# Mutating a minibinder against an FMN reductase

The target is an NADPH-dependent FMN reductase from Lactobacillaceae, or possibly one domain of it.

Target sequence: MKKIGLIVGSTRSSRAGLKIAHWVMDNFHSDILEVELIDLKELNLPQMNEKYIPAFNMYELDETKKWSAHIKSLDGVIFLFPQYNWGYPAPLKNAIDYLYSEWKNKPAATIVYGMHNAYQAELAFSLVMKGLEMDILNSRLAMGYDIKSPLDPAETFSDKVVYIENIVKEFEQKLK

Starting minibinder, 78 residues: SSEEEKQEELEALKRMLKLALEEKEDYIKAIEQTKEKIKNGEDVRGNKAKLEQLEQRLKTVKKFIVWVKKQIKEVKAR

Structure prediction before any mutation:
């Protein structure tokens, strides 16, 4: 089985991200791919504090070595995050900034959500992925929802399931 | 020197512009391919969804490119 990490980038106490992540997993159907939930809130990476820049590949801290090994074990990643201030959440960028070579050629998709369809955050993060030379999928999702309404992703995003299916198909094609 | 700082700023902006232009071209190619698949009846539901997302990405990156080009012009005018 090929392993896809679904990285949940929001860590606020009342975040929608975990409910959305479970909805993504419930719609992730593949005979060759398995998805692992990676919740950055639970992982609780300290602010990056390595002695050397990640490009030198000279990690000293146990949390960095563990995170590096975890990312290396994945065949692909899906970054799931809200649009915060036209960008991505700080905990997600911290997790990205921990590493360098581990991201190169990593198959990667994004699922971004928020008011106004999250297009600015999708763009901002795409430049991060492009700068790190990730293998970026064309099958990605940016979507809106009304934050003042109760969130039931199966109802709210019922018309978005096809976008999850597209992400699965493209990962299968890249990893077969 | 202030001229060295200006040139470093220009180089950073030009590098950002280059990446954004590459994204734009990638989206244009993907849109053309996706439209052809729809025209030929290939996975029409999936490809219509893909096309919608690609067109929004193209629109967004075009706005960003305009902004970056404006920044480059302003730095050169200093």
């Amino acid at each position: 089985m090929k392993k896809i990490g679904l990285i949940v980038g929001s860590t606020r106490s009342s975040r929608a991200g975990l409910k959305i992540a479970h909805w993504v997993m419930d719609n992730f159907h593949s005979d060759i791919l398995e998805v692992e939930l990676i919740d950055l809130k639970e992982l609780n990476l300290p602010q990056m504090n390595e002695k050397y820049i990640p490009a030198f590949n000279m990690y000293e801290l146990d949390e960095t070595k563990k995170w590096s090994a975890h990312i290396k074990s994945l065949d692909g990643v899906i970054f799931l995050f809200p649009q915060y201030n036209w960008g991505y959440p700080a905990p997600l960028k911290n997790a990205i900034d921990y590493l360098y070579s581990e991201w190169k050629n990593k198959p990667a998709a994004t699922i971004v959500y928020g008011m106004h369809n999250a297009y600015q955050a999708e763009l901002a993060f795409s430049l991060v992925m492009k700068g790190l030379e990730m293998d970026i999928l064309n099958s990605r999702l940016a979507m809106g929802y009304d934050i003042k309404s109760p969130l039931d992703p199966a109802e709210t995003f019922s018309d978005k399931v096809v976008y999850i299916e597209n992400i699965v198909k493209e990962f299968e094609q890249k990893l077969k | 020197s202030s001229e060295e700082e200006k040139q470093e700023e220009l180089e950073a902006l030009k590098r950002m512009l280059k990446l954004a232009l590459e994204e734009k071209e990638d989206y244009i190619k993907a849109i053309e391919q996706t439209k052809e698949k729809i025209k030929n009846g290939e996975d029409v539901r999936g490809n219509k969804a893909k096309l919608e997302q690609l067109e929004q990405r193209l629109k967004t990156v075009k706005k960003f490119i305009v902004w970056v080009k404006k920044q480059i012009k302003e730095v050169k005018a200093r």

The site spans a target helix bearing Tyr119, Leu123, Leu127 and Lys130, a loop and strand from Asn138 to Ala142, and a helix bearing Val162, Tyr163, Glu165, Asn166 and Lys169. All structures and outcomes here are predictions, with no binding measurements behind them. Each mutant is built on the best design so far, called the reference, and compared with it. Mutations always refer to the binder.

## 1. R15Y

Arg15, in the binder's first helix, has no lasting contact with the target. With tyrosine there, the modelled interface is essentially unchanged. Tyr15 finds no steady partner either, and the starting design remains the reference.

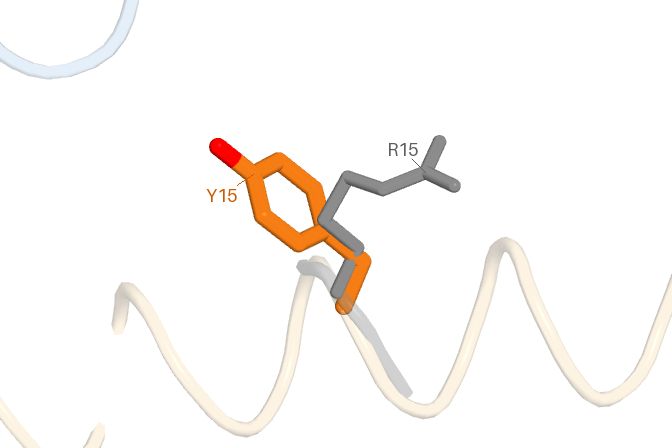
R15Y has no target residue near enough to draw; close-ups show old side chains in gray, new ones in orange and target residues in blue. Throughout, dashed lines are the polar contacts of just the one model drawn; some don't hold up in repeat predictions, and the text doesn't count them.

## 2. E23M and K50L

Binder Glu23 hydrogen-bonds to target Ser126 and lies against Lys130, while binder Lys50 rests on target Asn138. The pair of mutations is predicted to boost binding greatly and becomes the reference.

Met23 contacts Leu127 and Lys130, and Leu50 keeps Asn138. Binder Leu19 also reaches Lys130, though Val61 loses target Leu123. Methionine plausibly suits the greasy surface formed by leucine and the lysine's carbon chain, but either mutation could be responsible.

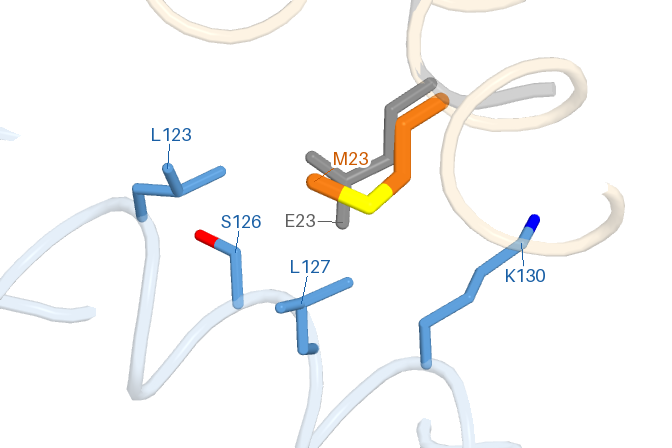
E23M with target Leu123, Ser126, Leu127 and Lys130.

## 3. M16E

Met16, in the binder's first helix, makes no consistent target contact. The modelled interface improves greatly with glutamate, so this mutation is carried forward. Glu16 only grazes target Leu127, which does not explain so large a gain.

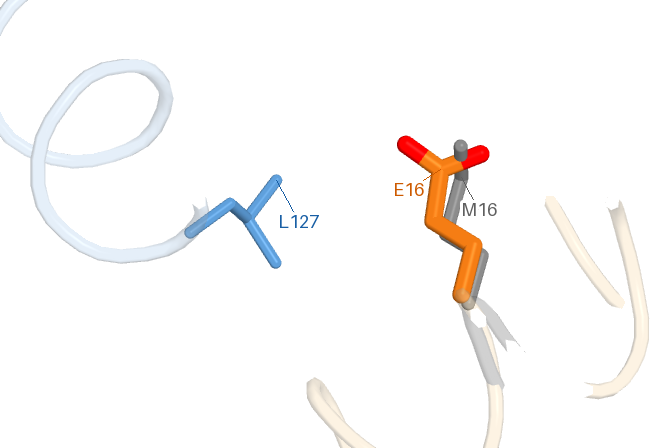
M16E with target Leu127.

## 4. R45I, Q53E and F64L

On the binder's second helix, Arg45 touches target Val162 and forms a salt bridge with Glu165. Gln53 meets target Leu141 and Tyr163 and hydrogen-bonds to the Ala142 backbone, while Phe64 covers target Leu123 and Leu127. The combination is expected to hurt and is dropped.

Ile45 merely brushes Val162, whereas Glu53 and Leu64 keep their predecessors' partners. Binder Arg57 loses its salt bridge to Glu122, and Thr60 loses Leu123. A partly buried charge or a smaller hydrophobic side chain could each be costly.

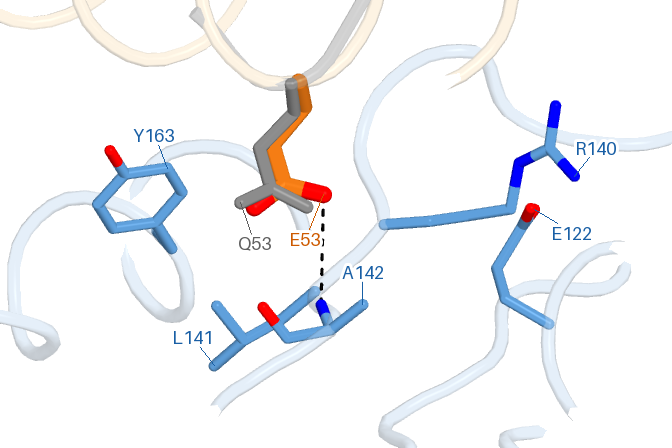
Q53E with target Glu122, Arg140, Leu141, Ala142 and Tyr163.

## 5. R45M and A49N

Binder Arg45 pairs with target Glu165, and Ala49 nestles against target Val162 and Tyr163. These mutations are predicted to diminish binding sharply. The complex cannot be modelled reliably, so new contacts are unknown. Asparagine may be too large and polar for alanine's niche, though its effect is not isolated.

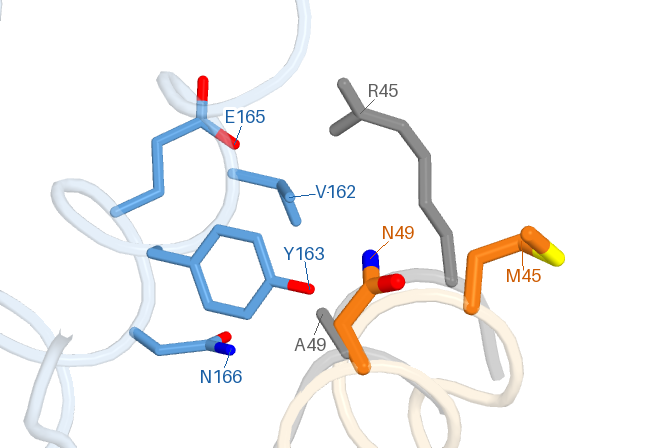
A49N and R45M with target Val162, Tyr163, Glu165 and Asn166.

## 6. E16D, L19K and L50F

In the reference, Glu16 skims target Leu127, Leu19 lies against Lys130 and Gly131, and Leu50 touches Asn138. The modelled interface deteriorates badly, leaving no trustworthy placement of the binder. Lys19 might be repelled by target Lys130, or Phe50 might crowd the loop, but neither idea can be checked here.

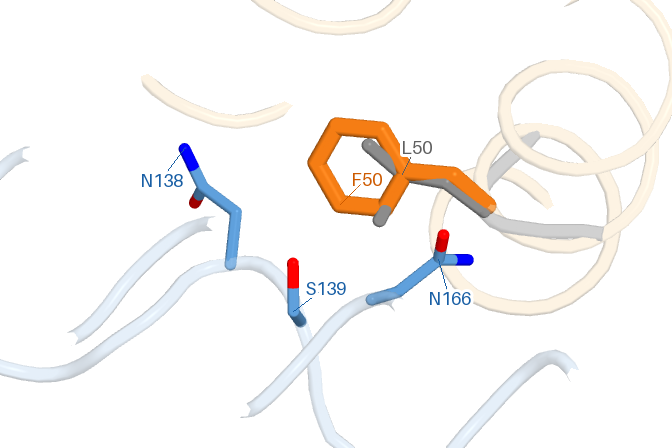
L50F with target Asn138, Ser139 and Asn166.

## 7. R15Y

This mutation returns on the newer reference, where Arg15 still has no steady target partner. Predicted binding stays about level, and arginine is retained. Tyr15 just reaches target Gly131, apparently too lightly to matter.

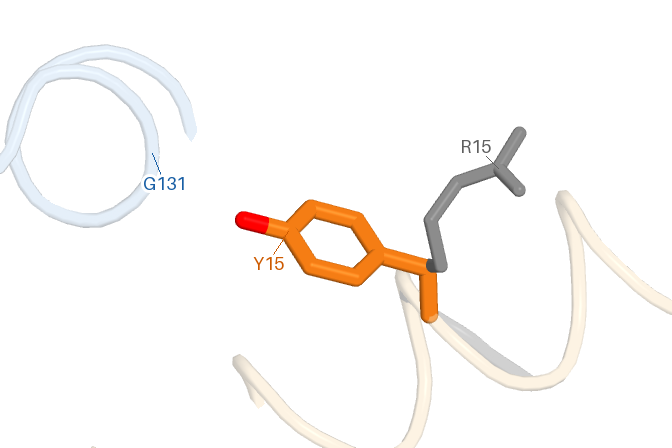
R15Y with target Gly131.

## 8. Q56G

Binder Gln56 leans on target Tyr119. Replacing it with glycine is expected to hurt, so the reference stands. Gly56 hardly meets the ring, and the cost probably comes from lost packing, glycine's tendency to loosen helices, or both.

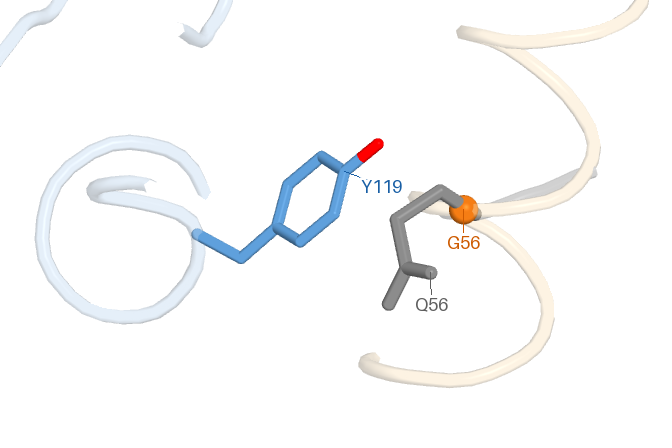
Q56G with target Tyr119.

## 9. Y27F, R45M and L50S

Binder Tyr27 lightly touches target Ser126 and Arg140, Arg45 engages Val162 and Glu165, and Leu50 meets Asn138. Together the mutations are predicted to diminish binding severely. No dependable arrangement emerges to show why. R45M also appears in mutant 5, but never alone, so it cannot be singled out.

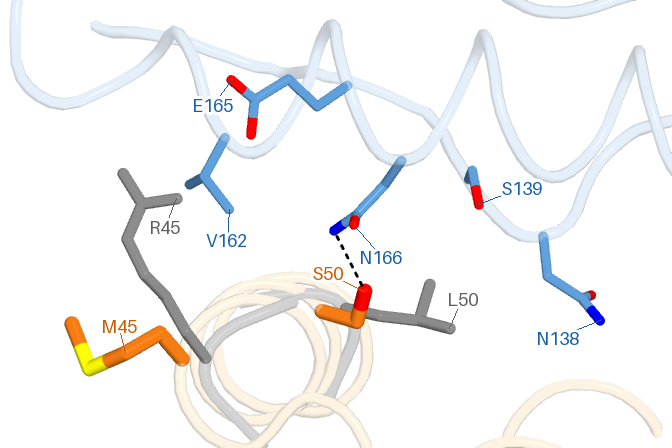
L50S and R45M with target Asn138, Ser139, Val162, Glu165 and Asn166.

## 10. A20Y and E52M

Binder Ala20 is at the edge of target Leu127, and Glu52 hydrogen-bonds to target Tyr163. The modelled interface deteriorates greatly.

Tyr20 and Leu19 now press against Leu127, and Val61 regains Leu123, but binder Phe64 loses Leu127. Met52 gives up the hydrogen bond and only grazes Tyr163. The new ring may displace a better contact, and the missing bond may add to the cost.

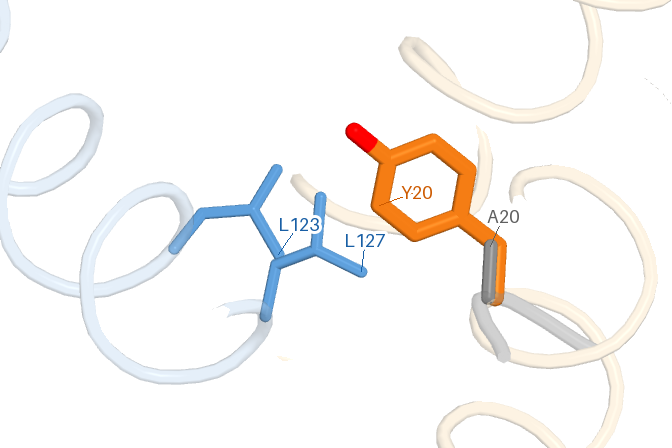
A20Y with target Leu123 and Leu127.

## 11. Y27W and Q56Y

Binder Tyr27 brushes target Ser126 and Arg140, while Gln56 sits against Tyr119. The larger aromatic side chains are expected to hurt considerably.

Trp27 makes only glancing contacts, now including Asn138. Tyr56 keeps Tyr119, but binder Gln53 loses target Leu141. The added bulk may keep the binder from seating closely.

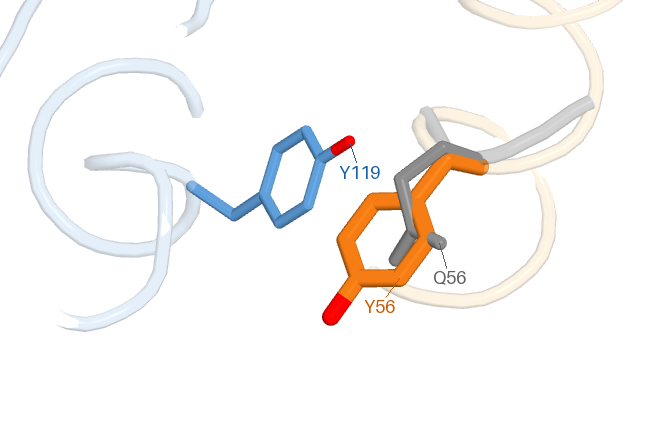
Q56Y with target Tyr119.

## 12. R45K

Binder Arg45 touches target Val162 and forms a salt bridge with Glu165. Lysine makes little difference to predicted binding and is not adopted. Lys45 keeps Val162 but loses the bridge, suggesting that this charge pair contributes little.

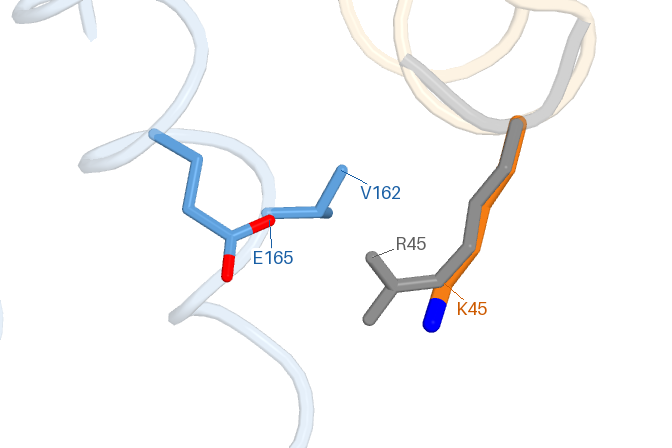
R45K with target Val162 and Glu165.

## 13. A30V, G46R and F64W

Binder Ala30 skims target Asn138, Gly46 makes a backbone hydrogen bond to Asn166, and Phe64 covers Leu123 and Leu127. Enlarging all three is predicted to diminish binding greatly.

Val30 settles against Asn138, and Trp64 keeps both leucines. Arg46 contacts Val162, Asn166 and Lys169 and adds a hydrogen bond to Asn166, while binder Tyr27 gains one to Arg140. However, Met23 loses target Ser126, and two salt bridges vanish: binder Asp26 to Lys130 and binder Asp43 to Lys169. The bulk may shift the binder, trading useful contacts for poorer ones.

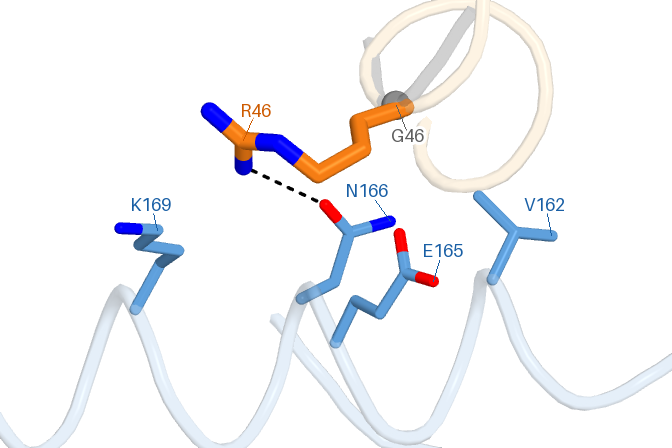
G46R with target Val162, Glu165, Asn166 and Lys169.

## 14. R45V

Here valine replaces binder Arg45, the partner of target Val162 and Glu165. The modelled interface holds roughly steady, and the reference is unchanged. Val45 has only faint contact with Val162, so neither length nor charge seems essential. This hints that the other mutations account for the losses in mutants 4, 5 and 9.

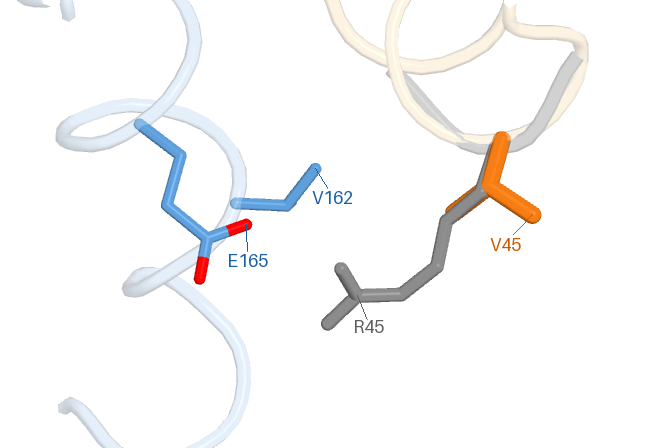
R45V with target Val162 and Glu165.

## 15. M23E, L50K and F64L

Binder Met23 contacts target Ser126, Leu127 and Lys130, Leu50 meets Asn138, and Phe64 spans Leu123 and Leu127. Undoing mutant 2 while shrinking Phe64 is expected to hurt badly.

Glu23 keeps methionine's partners and hydrogen-bonds to Ser126. Lys50 keeps Asn138 and adds a salt bridge to target Glu170. Binder Val61 regains Leu123, but Leu64 misses Leu127. The polar gains apparently cannot replace hydrophobic cover on that leucine.

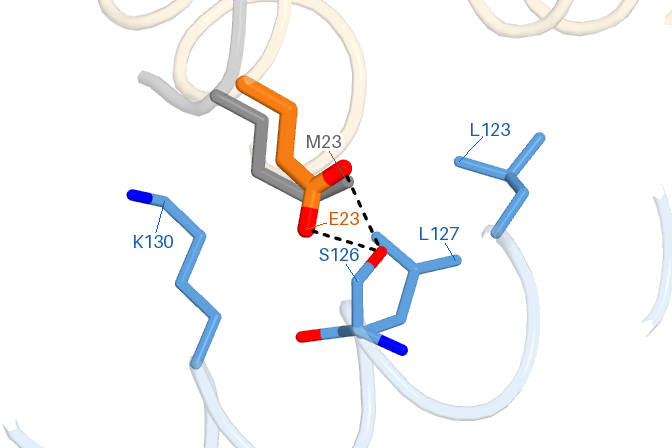
M23E with target Leu123, Ser126, Leu127 and Lys130.

## 16. E22L, L50N and V66P

Binder Glu22 only brushes target Lys130, Leu50 rests on Asn138, and Val66 has no regular target contact. This set is predicted to boost binding and becomes the reference.

Leu22 lies against Lys130, Asn50 hydrogen-bonds to target Ser139 and Asn166, and binder Val61 recovers Leu123. Asparagine plausibly suits those polar neighbours, and leucine the lysine's carbon chain, though neither is tested alone. Pro66 makes no steady contact, and since proline usually disrupts helices, it may simply be tolerated.

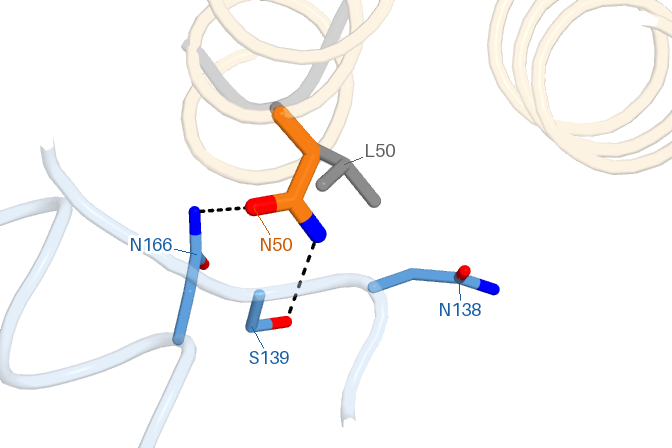
L50N with target Asn138, Ser139 and Asn166.

## 17. D26E and Q53N

Binder Asp26 forms a salt bridge with target Lys130. Gln53 contacts Leu141 and Tyr163 and hydrogen-bonds to the Ala142 backbone. With one side chain lengthened and the other shortened, the modelled interface deteriorates sharply.

Glu26 preserves the bridge. Asn53 keeps Tyr163 but loses Leu141 and bonds to the Arg140 backbone instead. Its shorter reach is the likelier cause, though the mutations are not separated.

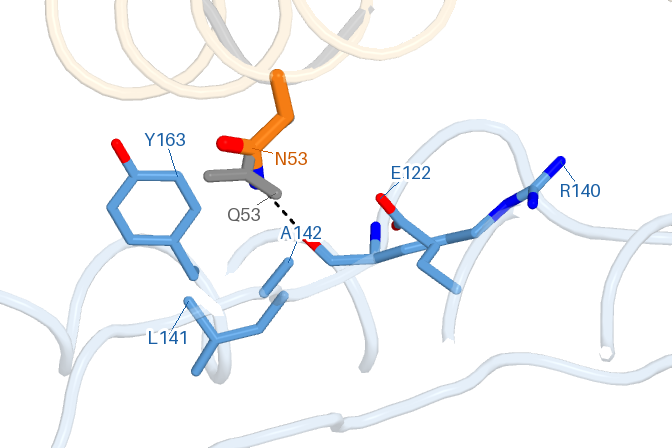
Q53N with target Glu122, Arg140, Leu141, Ala142 and Tyr163.

## What this target wants

The best design is mutant 16, which differs from the start by M16E, E22L, E23M, K50N and V66P. It is predicted to bind far better, with a confidently modelled interface.

Final sequence: SSEEEKQEELEALKRELKLALLMKEDYIKAIEQTKEKIKNGEDVRGNKANLEQLEQRLKTVKKFIPWVKKQIKEVKAR

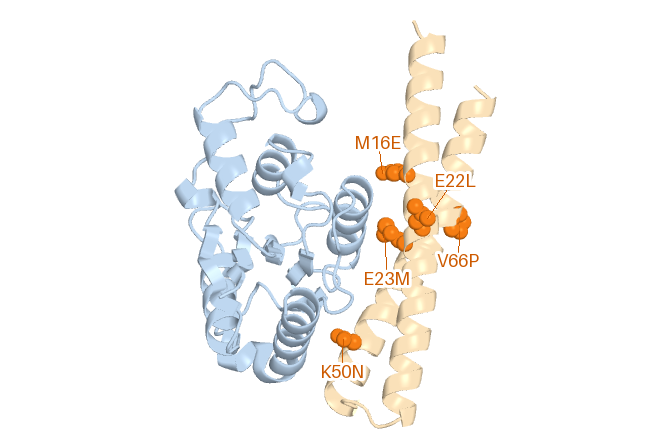
The final complex, with the target pale blue, the binder pale orange and side chains that differ from the start as orange spheres.

The predictions favor hydrophobic cover over target Leu123, Leu127 and the carbon chain of Lys130, supplied by binder Leu19, Leu22, Met23, Thr60, Val61 and Phe64. They also favor Glu16, for reasons the contacts leave unclear.

Along the second helix, the favored binder keeps small residues at Gly46 and Ala49, with polar side chains that reach specific target partners: Asn50 to Ser139 and Asn166, Glu52 to Tyr163, Gln53 to the Ala142 backbone, and Gln56 against Tyr119. It retains salt bridges from binder Asp26, Asp43 and Arg57 to target Lys130, Lys169 and Glu122, respectively. Position 15 accepts tyrosine, and position 45 accepts lysine or valine.

The predictions argue against glycine at binder position 56. More tentatively, because these mutations come in groups, they disfavor extra bulk at 20, 27, 46 and 49, a positive charge at 19, and shorter side chains at 53 and 64.